How does a small helical protein hold on to a surface that mixes greasy, polar and charged chemistry? Our target, a lipocalin-like domain-containing protein from the Bacteroidota/Chlorobiota group, offers strands bearing both hydrophobic and charged side chains, bordered by loops rich in serine. A binder must cover the greasy parts while finding partners for the polar groups it buries.

All the structures and binding outcomes we discuss are computational predictions, computed by a model rather than measured.

Here is the target: MRRTLAFSLLSLFFLAGCSKDESNPVNPQPETPSVYAGSWKDSVMSGSGLEYAIITYTGSGTNASLAGPGYLKFRKLGTSSTTIERNLNPMGLVRNDSLILTFSSANDDEWQFKGKINSTTGRVDGELKMRFKSYPFVADTTYKMNMSLKKQ

And here is the starting minibinder, 84 residues long: DEALEERLLRQLYHASQVGRIFGGKDQRFNQRLAALFARLARGDKSAARQIIAILRQQEAAKKVSRSERDILKRTYDEIDRAAQ

Predicted complex (target, then binder):
Amino acid sequence: MRRTLAFSLLSLFFLAGCSKDESNPVNPQPETPSVYAGSWKDSVMSGSGLEYAIITYTGSGTNASLAGPGYLKFRKLGTSSTTIERNLNPMGLVRNDSLILTFSSANDDEWQFKGKINSTTGRVDGELKMRFKSYPFVADTTYKMNMSLKKQ
Amino acid sequence: DEALEERLLRQLYHASQVGRIFGGKDQRFNQRLAALFARLARGDKSAARQIIAILRQQEAAKKVSRSERDILKRTYDEIDRAAQ
Repeated sequence: MRRTLAFSLLSLFFLAGCSKDESNPVNPQPETPSVYAGSWKDSVMSGSGLEYAIITYTGSGTNASLAGPGYLKFRKLGTSSTTIERNLNPMGLVRNDSLILTFSSANDDEWQFKGKINSTTGRVDGELKMRFKSYPFVADTTYKMNMSLKKQ
Repeated sequence: DEALEERLLRQLYHASQVGRIFGGKDQRFNQRLAALFARLARGDKSAARQIIAILRQQEAAKKVSRSERDILKRTYDEIDRAAQ
């Protein structure tokens, strides 16, 4: 914990790092890109007509970690309406053949998607969960919408 | 294991916040964040130290806003909690 800093200085001085063996080709090979990489989009109106959502996700990486830009729009409709629109920084991975993504924004809203490629359609079928805080006309509850993301 | 999935989503949420503050369009940086936070969710405590080192380095290089500092405080707290 504590007091080794001065004495770590001694070990850093050493020997272990003195003439590093930096030979290529020890460069690790890149892992295989995820099938969930690429750009994916859907927009959905709820059955009641009171909730509309757009999601766009562009991801790069492997099944172990995916990241990229995203865009989400949510409209709550009715007597009064609210539109929430965010550029987001989705992060995700593949677990049990399913993509799990989380999205964040500056105001602590949470967006999550879990879905799986439909081998018949090539789309990612899943559920978008959204929770919004402190917006007029939008309850602080989890909104859920089924999505079928299409590769762009 | 639903508990693991919930931990992964929580840690990835914080990775997303950090990536938004510091990563921007840097895909390699953001992928590394996602990987490190996922390792932390799986119980790899060395990931916590690596994440903290990255955050300190980025904070030294970029002037963050008050709201970004508040987000980072919550992220540091979560990293510490997850590393217990």

In the starting model, the binder's helix 1 lies across the target's strands, helix 2 meets target M91 and the loop around S60, and helix 4 reaches target D108. Every substitution is made in the binder, on the best design so far, which we call the working design and use for comparison.

We begin with A15→Y in helix 1, where the alanine just grazes target M91. The calculation strongly disfavors this design and cannot place it reliably on the target. A tyrosine ring probably needs more room than this spot offers.

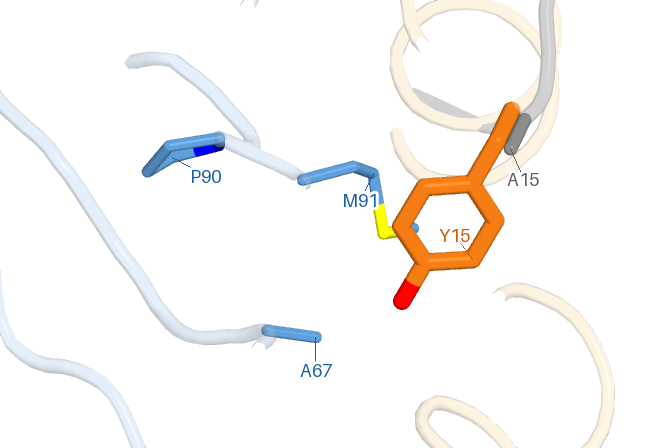
A15→Y overlaid on the earlier pose near target A67, P90 and M91, with the old side chain gray, the new one orange and target residues blue. Here and below, any dashes link polar atoms that lie close in one sampled model; the text counts only contacts that most of the models share.

The next design combines L4→M, E5→K and R20→A. L4 brushes target R95, E5 forms salt bridges with target R95 and K114, and R20 rests against target S105 and A106. By the model, it is far less likely to bind, and no dependable pose emerges. A lysine facing two positive residues is a natural suspect, although the three changes cannot be separated here.

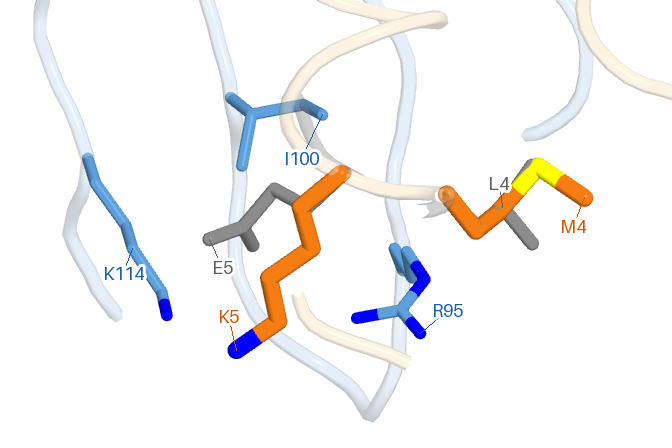
E5→K and L4→M overlaid on the earlier pose near target R95, I100 and K114.

Now take S16→P, G19→P and R74→E. S16 hydrogen-bonds to target N89 and S104, G19 lightly meets target N89 and M91, and R74 pairs with target D108. The combination is heavily disfavored by the calculation, with no trustworthy placement. Prolines could disrupt helix 1, and the glutamate could repel D108.

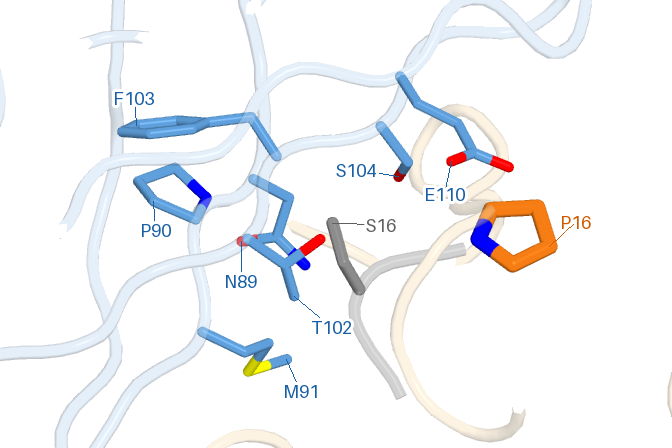
S16→P overlaid on the earlier pose near target N89, M91 and S104.

Another design brings together L9→E, Y13→R and N30→S. The leucine lies against target Q112, the tyrosine against target S104 and E110, and the asparagine against target M91. The model finds it much less likely to bind and leaves its position uncertain. Trading two largely nonpolar side chains for charged ones may weaken the face of helix 1, but we cannot blame any one substitution.

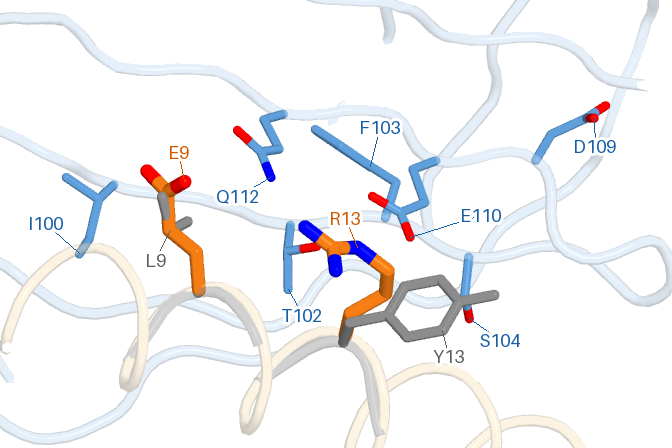
L9→E and Y13→R overlaid on the earlier pose near target S104, E110 and Q112.

What about E5→A alone? This removes the carboxylate that pairs with target R95 and K114. The calculation strongly disfavors it, and the complex is no longer well defined. Since alanine is small and comfortable in a helix, the likely cause is the loss of the glutamate's charge and reach.

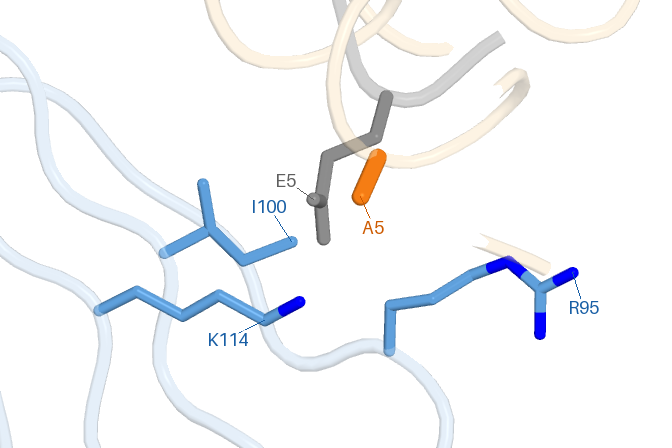
E5→A beside target R95, I100 and K114.

G19→R puts a long side chain where glycine only skims target N89 and M91. This design is far less likely to bind, by the model, which finds no convincing arrangement for it. The helix may pass too close to the target here to admit much of a side chain.

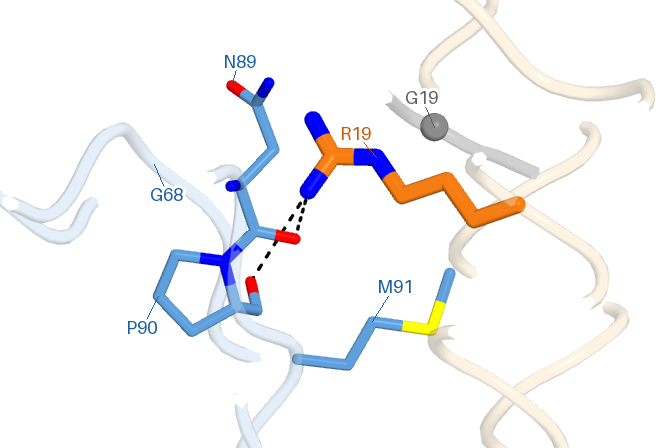
G19→R beside target N89, P90 and M91.

We turn to L12→V, Q17→N and G19→T. L12 covers target M91, G92 and L93, Q17 hydrogen-bonds to target S104 and S105, and G19 sits by target N89 and M91. The calculation heavily disfavors the trio and gives no reliable pose. The shorter residues may fall short of their partners, while threonine may crowd position 19.

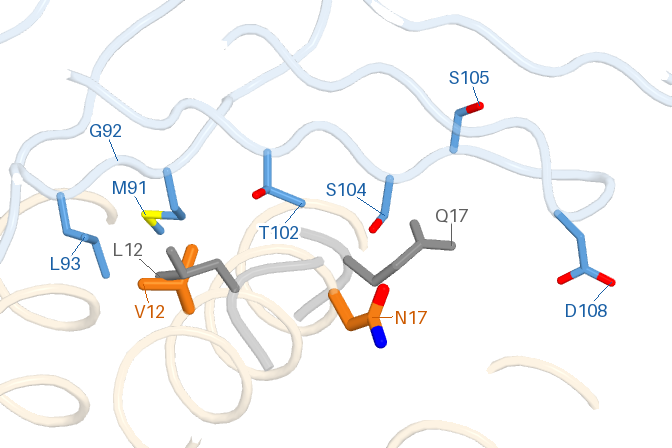
L12→V and Q17→N among target M91, G92, L93, S104 and S105.

Then come S16→D, G19→P and A35→V. These replace the serine bonded to target N89 and S104, the glycine near target M91, and an alanine just within reach of target S65. By the model, this design is much less likely to bind, and its placement is unresolved. Proline in the helix or a partly buried aspartate could be responsible.

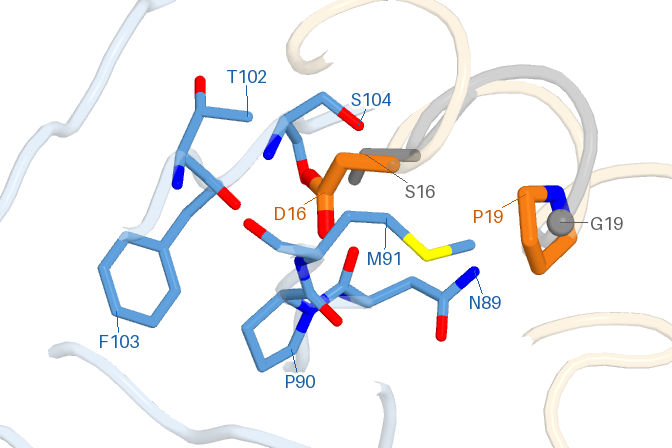
S16→D and G19→P overlaid on the earlier pose near target N89, M91 and S104.

Next is R74→E by itself, reversing the charge of the helix 4 residue that forms a salt bridge with target D108. It is strongly disfavored by the calculation, again without a credible pose. Attraction has presumably become repulsion, which could also have sufficed to sink the earlier design containing this substitution.

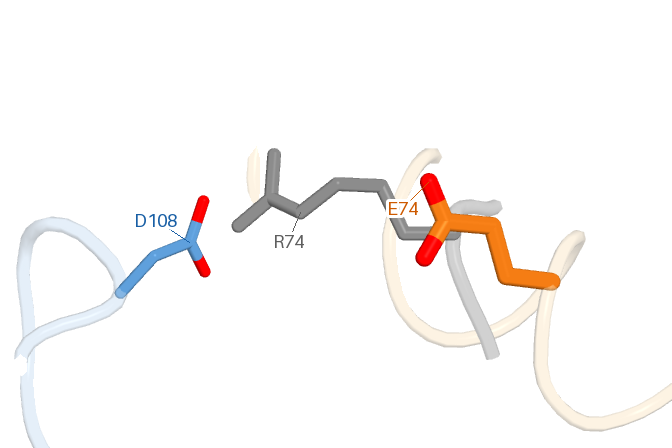
R74→E beside target D108.

In helix 2, A34→V enlarges an alanine that rests on target M91. The model finds this design more likely to bind, and it becomes the working design. Valine keeps M91 and also reaches target S65, probably filling a small gap. That seems to outweigh the packing lost elsewhere, between binder L12, Q31 and L33 and target G92, S60 and M91, respectively.

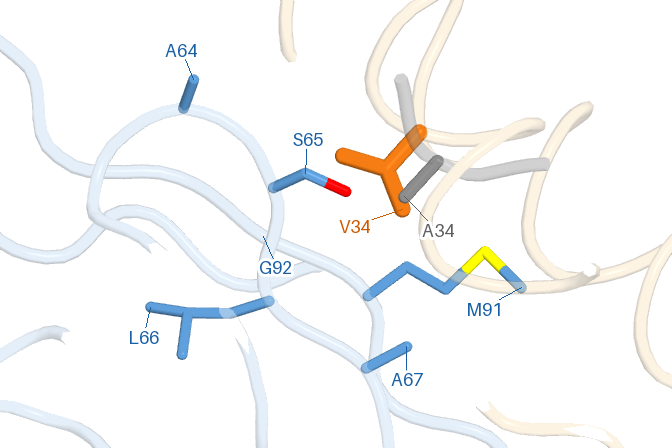
A34→V among target S65, L66, M91 and G92.

V34→M lengthens that same side chain, now seated against target S65 and M91. The calculation strongly disfavors it relative to valine. Methionine adds contacts with target L66 and G92, but binder E5 loses its salt bridge to target R95, and binder Q31 its backbone hydrogen bond to target S65. The longer chain may shift the whole binder, so touching more residues need not mean fitting better.

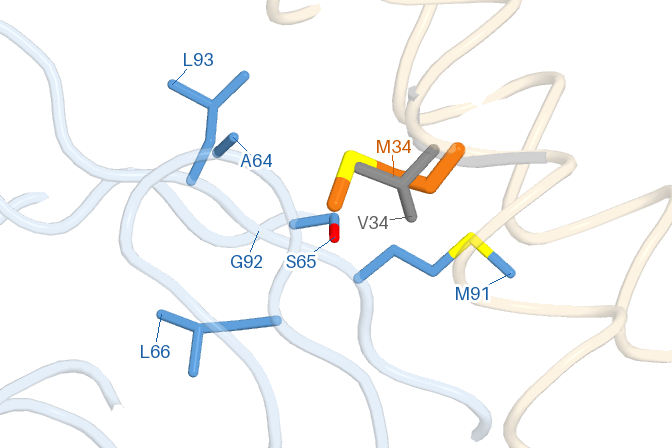
V34→M near target S65, L66, M91 and G92, with the old binder overlaid on the new pose.

At the binder's amino terminus, D1→E extends a residue whose backbone hydrogen-bonds to target R95. By the model, it is about as likely to bind, so we keep D1. The glutamate retains that bond and adds a salt bridge to R95 and a hydrogen bond to target N96. Such contacts may be worth little at an exposed, mobile chain end.

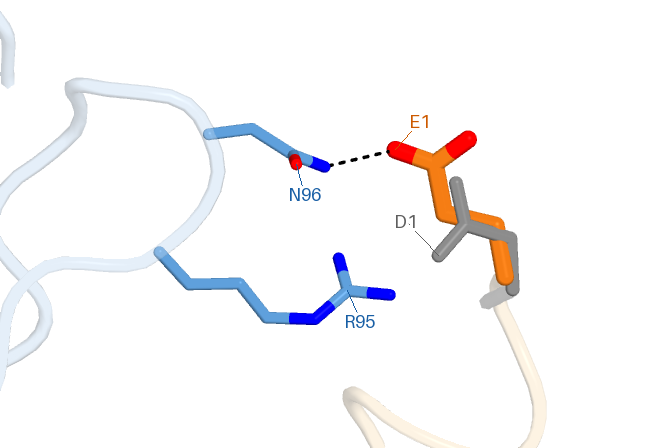
D1→E beside target R95 and N96.

With L8→M, we alter a leucine that now makes only glancing contact with target L93 and R95. This design is disfavored by the calculation. Methionine settles against R95 and the backbone of binder G24 bonds to target N89, but binder E5 loses its salt bridge to R95 and binder S16 its bonds to N89. The methionine may be disturbing the neighboring charge pair.

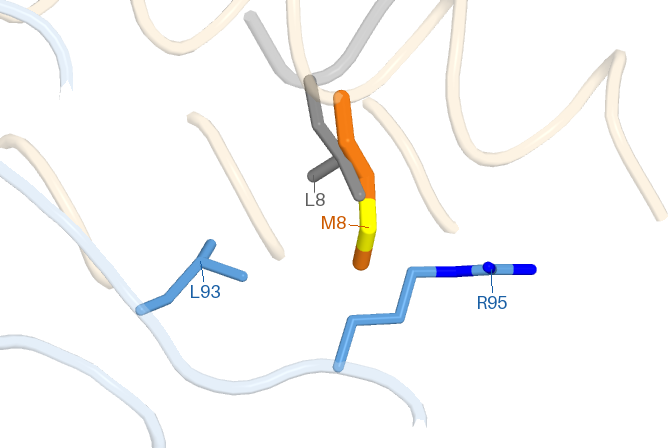
L8→M beside target L93 and R95.

Q17→I swaps a glutamine leaning on target S104 for a branched hydrophobic residue. The calculation is essentially indifferent, and Q17 stays. Isoleucine bonds to S104 through its backbone, while binder S16 lets go of target N89. The glutamine's amide appears to be dispensable here.

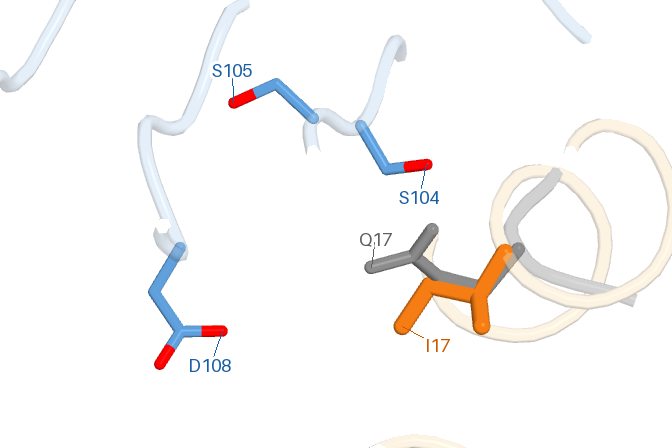
Q17→I beside target S104, S105 and D108.

Consider L4→F, S16→Y and Q31→H together. L4 is at the fringe of target R95, S16 bonds to target N89 and S104, and Q31 bonds to target S60 and S65. This design is far less likely to bind, by the model. Yet every ring finds target partners: F4 meets R95, Y16 meets N89, P90, F103 and S104, and H31 lies along S65, L66 and A67. Meanwhile, binder D1, Q17 and R20 lose contacts, suggesting that the added bulk displaces helix 1.

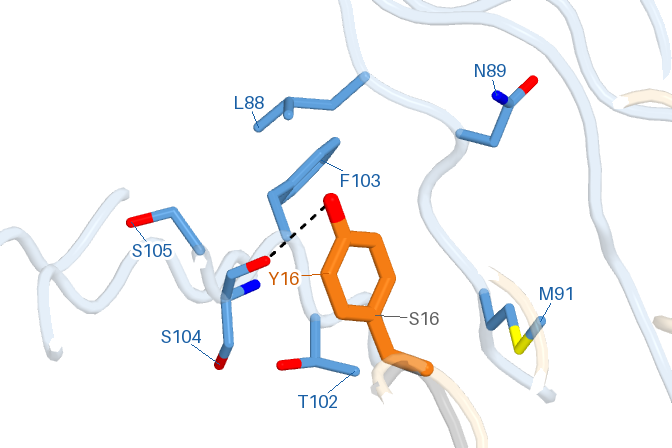
S16→Y near target N89, F103 and S104, with the old binder overlaid on the new pose.

The following design carries D1→E, E5→M and Q31→E. D1 bonds to target R95, E5 pairs with target R95 and K114, and Q31 bonds to target S60 and S65. The calculation disfavors it. E1 forms a salt bridge with R95 and M5 rests on target I100, but the charge pairs at position 5 vanish, as do the bonds from position 31 to S60. Since D1→E alone is neutral, those losses are the likelier causes.

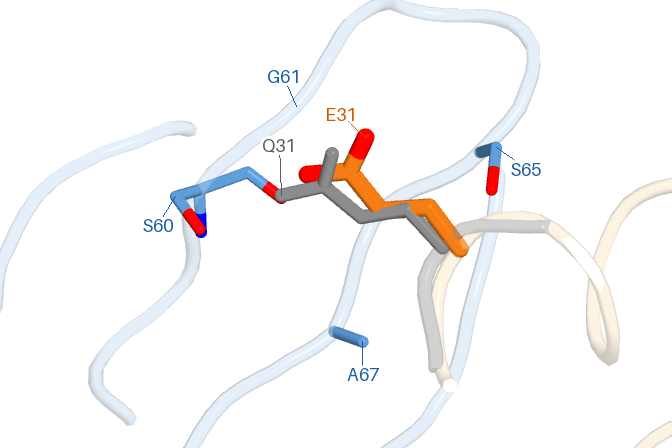
Q31→E beside target S60, G61, S65 and A67.

Now we combine L9→R, K25→A and Q27→R. L9 lies against target Q112 and bonds through its backbone to target T102, K25 has no lasting partner, and Q27 hydrogen-bonds to target S60. By the model, this design is more likely to bind, and it takes over as the working design. R9 both rests against and hydrogen-bonds to Q112, despite the like charge of target K129 nearby. R27 keeps S60 and adds target A67, while A25 grazes target N89. That asparagine now bonds to the backbone of binder G24 instead of S16. Arginine's long stem and polar tip may suit these surfaces, but the credit belongs to the set.

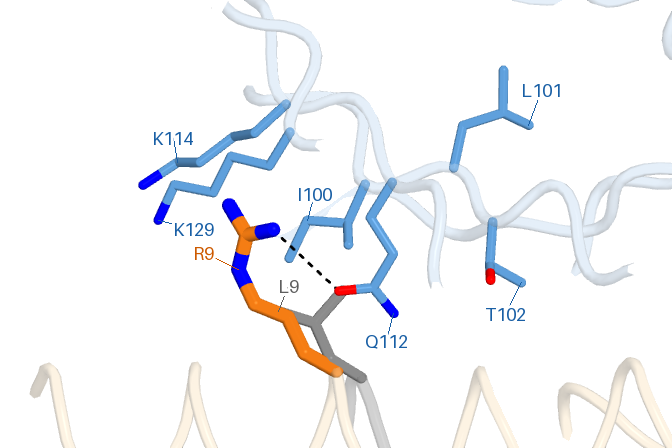
L9→R among target T102, Q112, K114 and K129.

R20→A trims the arginine lying across target S105 and A106. The design is about equally likely to bind, by the model, so R20 remains. Alanine still touches both residues, while nearby contacts are reshuffled, with binder I71 reaching A106. The arginine's tip seems to matter little, which hints that R20→A was not the main problem when it accompanied E5→K in an earlier background.

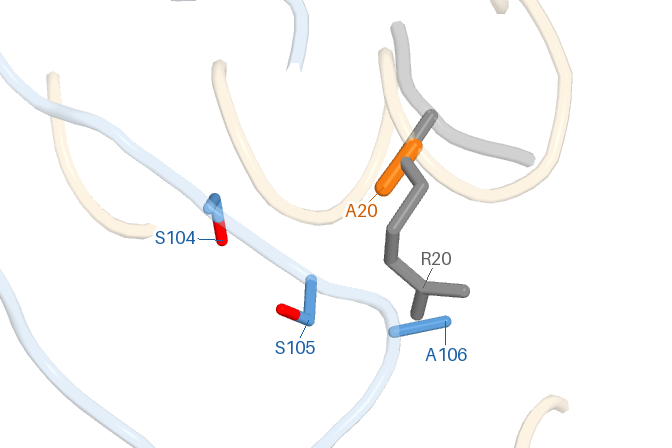
R20→A beside target S104, S105 and A106.

The best design overall therefore carries A34→V, L9→R, K25→A and Q27→R. By the model, it is far more likely to bind than the starting design, and its interface is predicted with confidence.

Its sequence is: DEALEERLRRQLYHASQVGRIFGGADRRFNQRLVALFARLARGDKSAARQIIAILRQQEAAKKVSRSERDILKRTYDEIDRAAQ

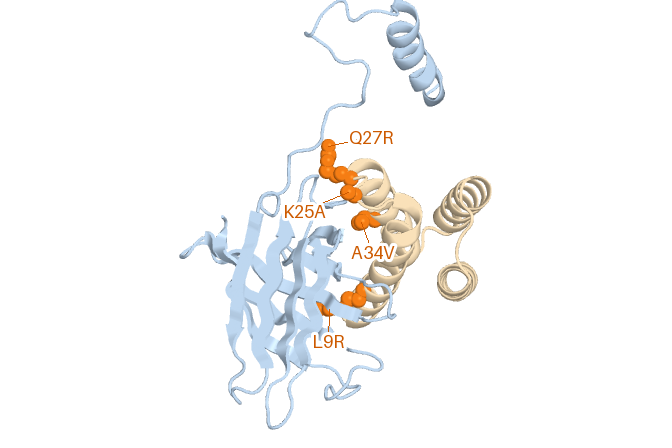
The final complex, with the target pale blue, the binder pale orange and side chains that differ from the start as orange spheres.

So what does this target want from a binder? The predictions favor complementary charges at two places: an acidic residue at binder position 5, facing target K114 near R95, and a basic one at 74, facing target D108. Between them, binder L12 covers target L93, I100 and T102, Y13 meets target D108 and E110, and a small S16 bonds to target S104, although these three are only ever changed in combinations. Leucine is preferred to methionine at binder position 8.

On helix 2, the predictions favor a compact hydrophobic residue at 34 against target S65, M91 and L93, with valine ahead of both alanine and methionine. Binder Q31 supplies a hydrogen bond to target S60. Arginines at 9 and 27, reaching target Q112 and the S60 loop, are favored as a group with alanine at 25. Binder positions 1, 17 and 20 tolerate the single substitutions tried there.

The calculations argue against bulk at binder positions 15 and 19, against removing the charge at 5 or reversing it at 74, and, less directly, against prolines in helix 1 or a large ring at 16. Above all, they disfavor side chains that gain contacts of their own while unsettling the rest of the interface.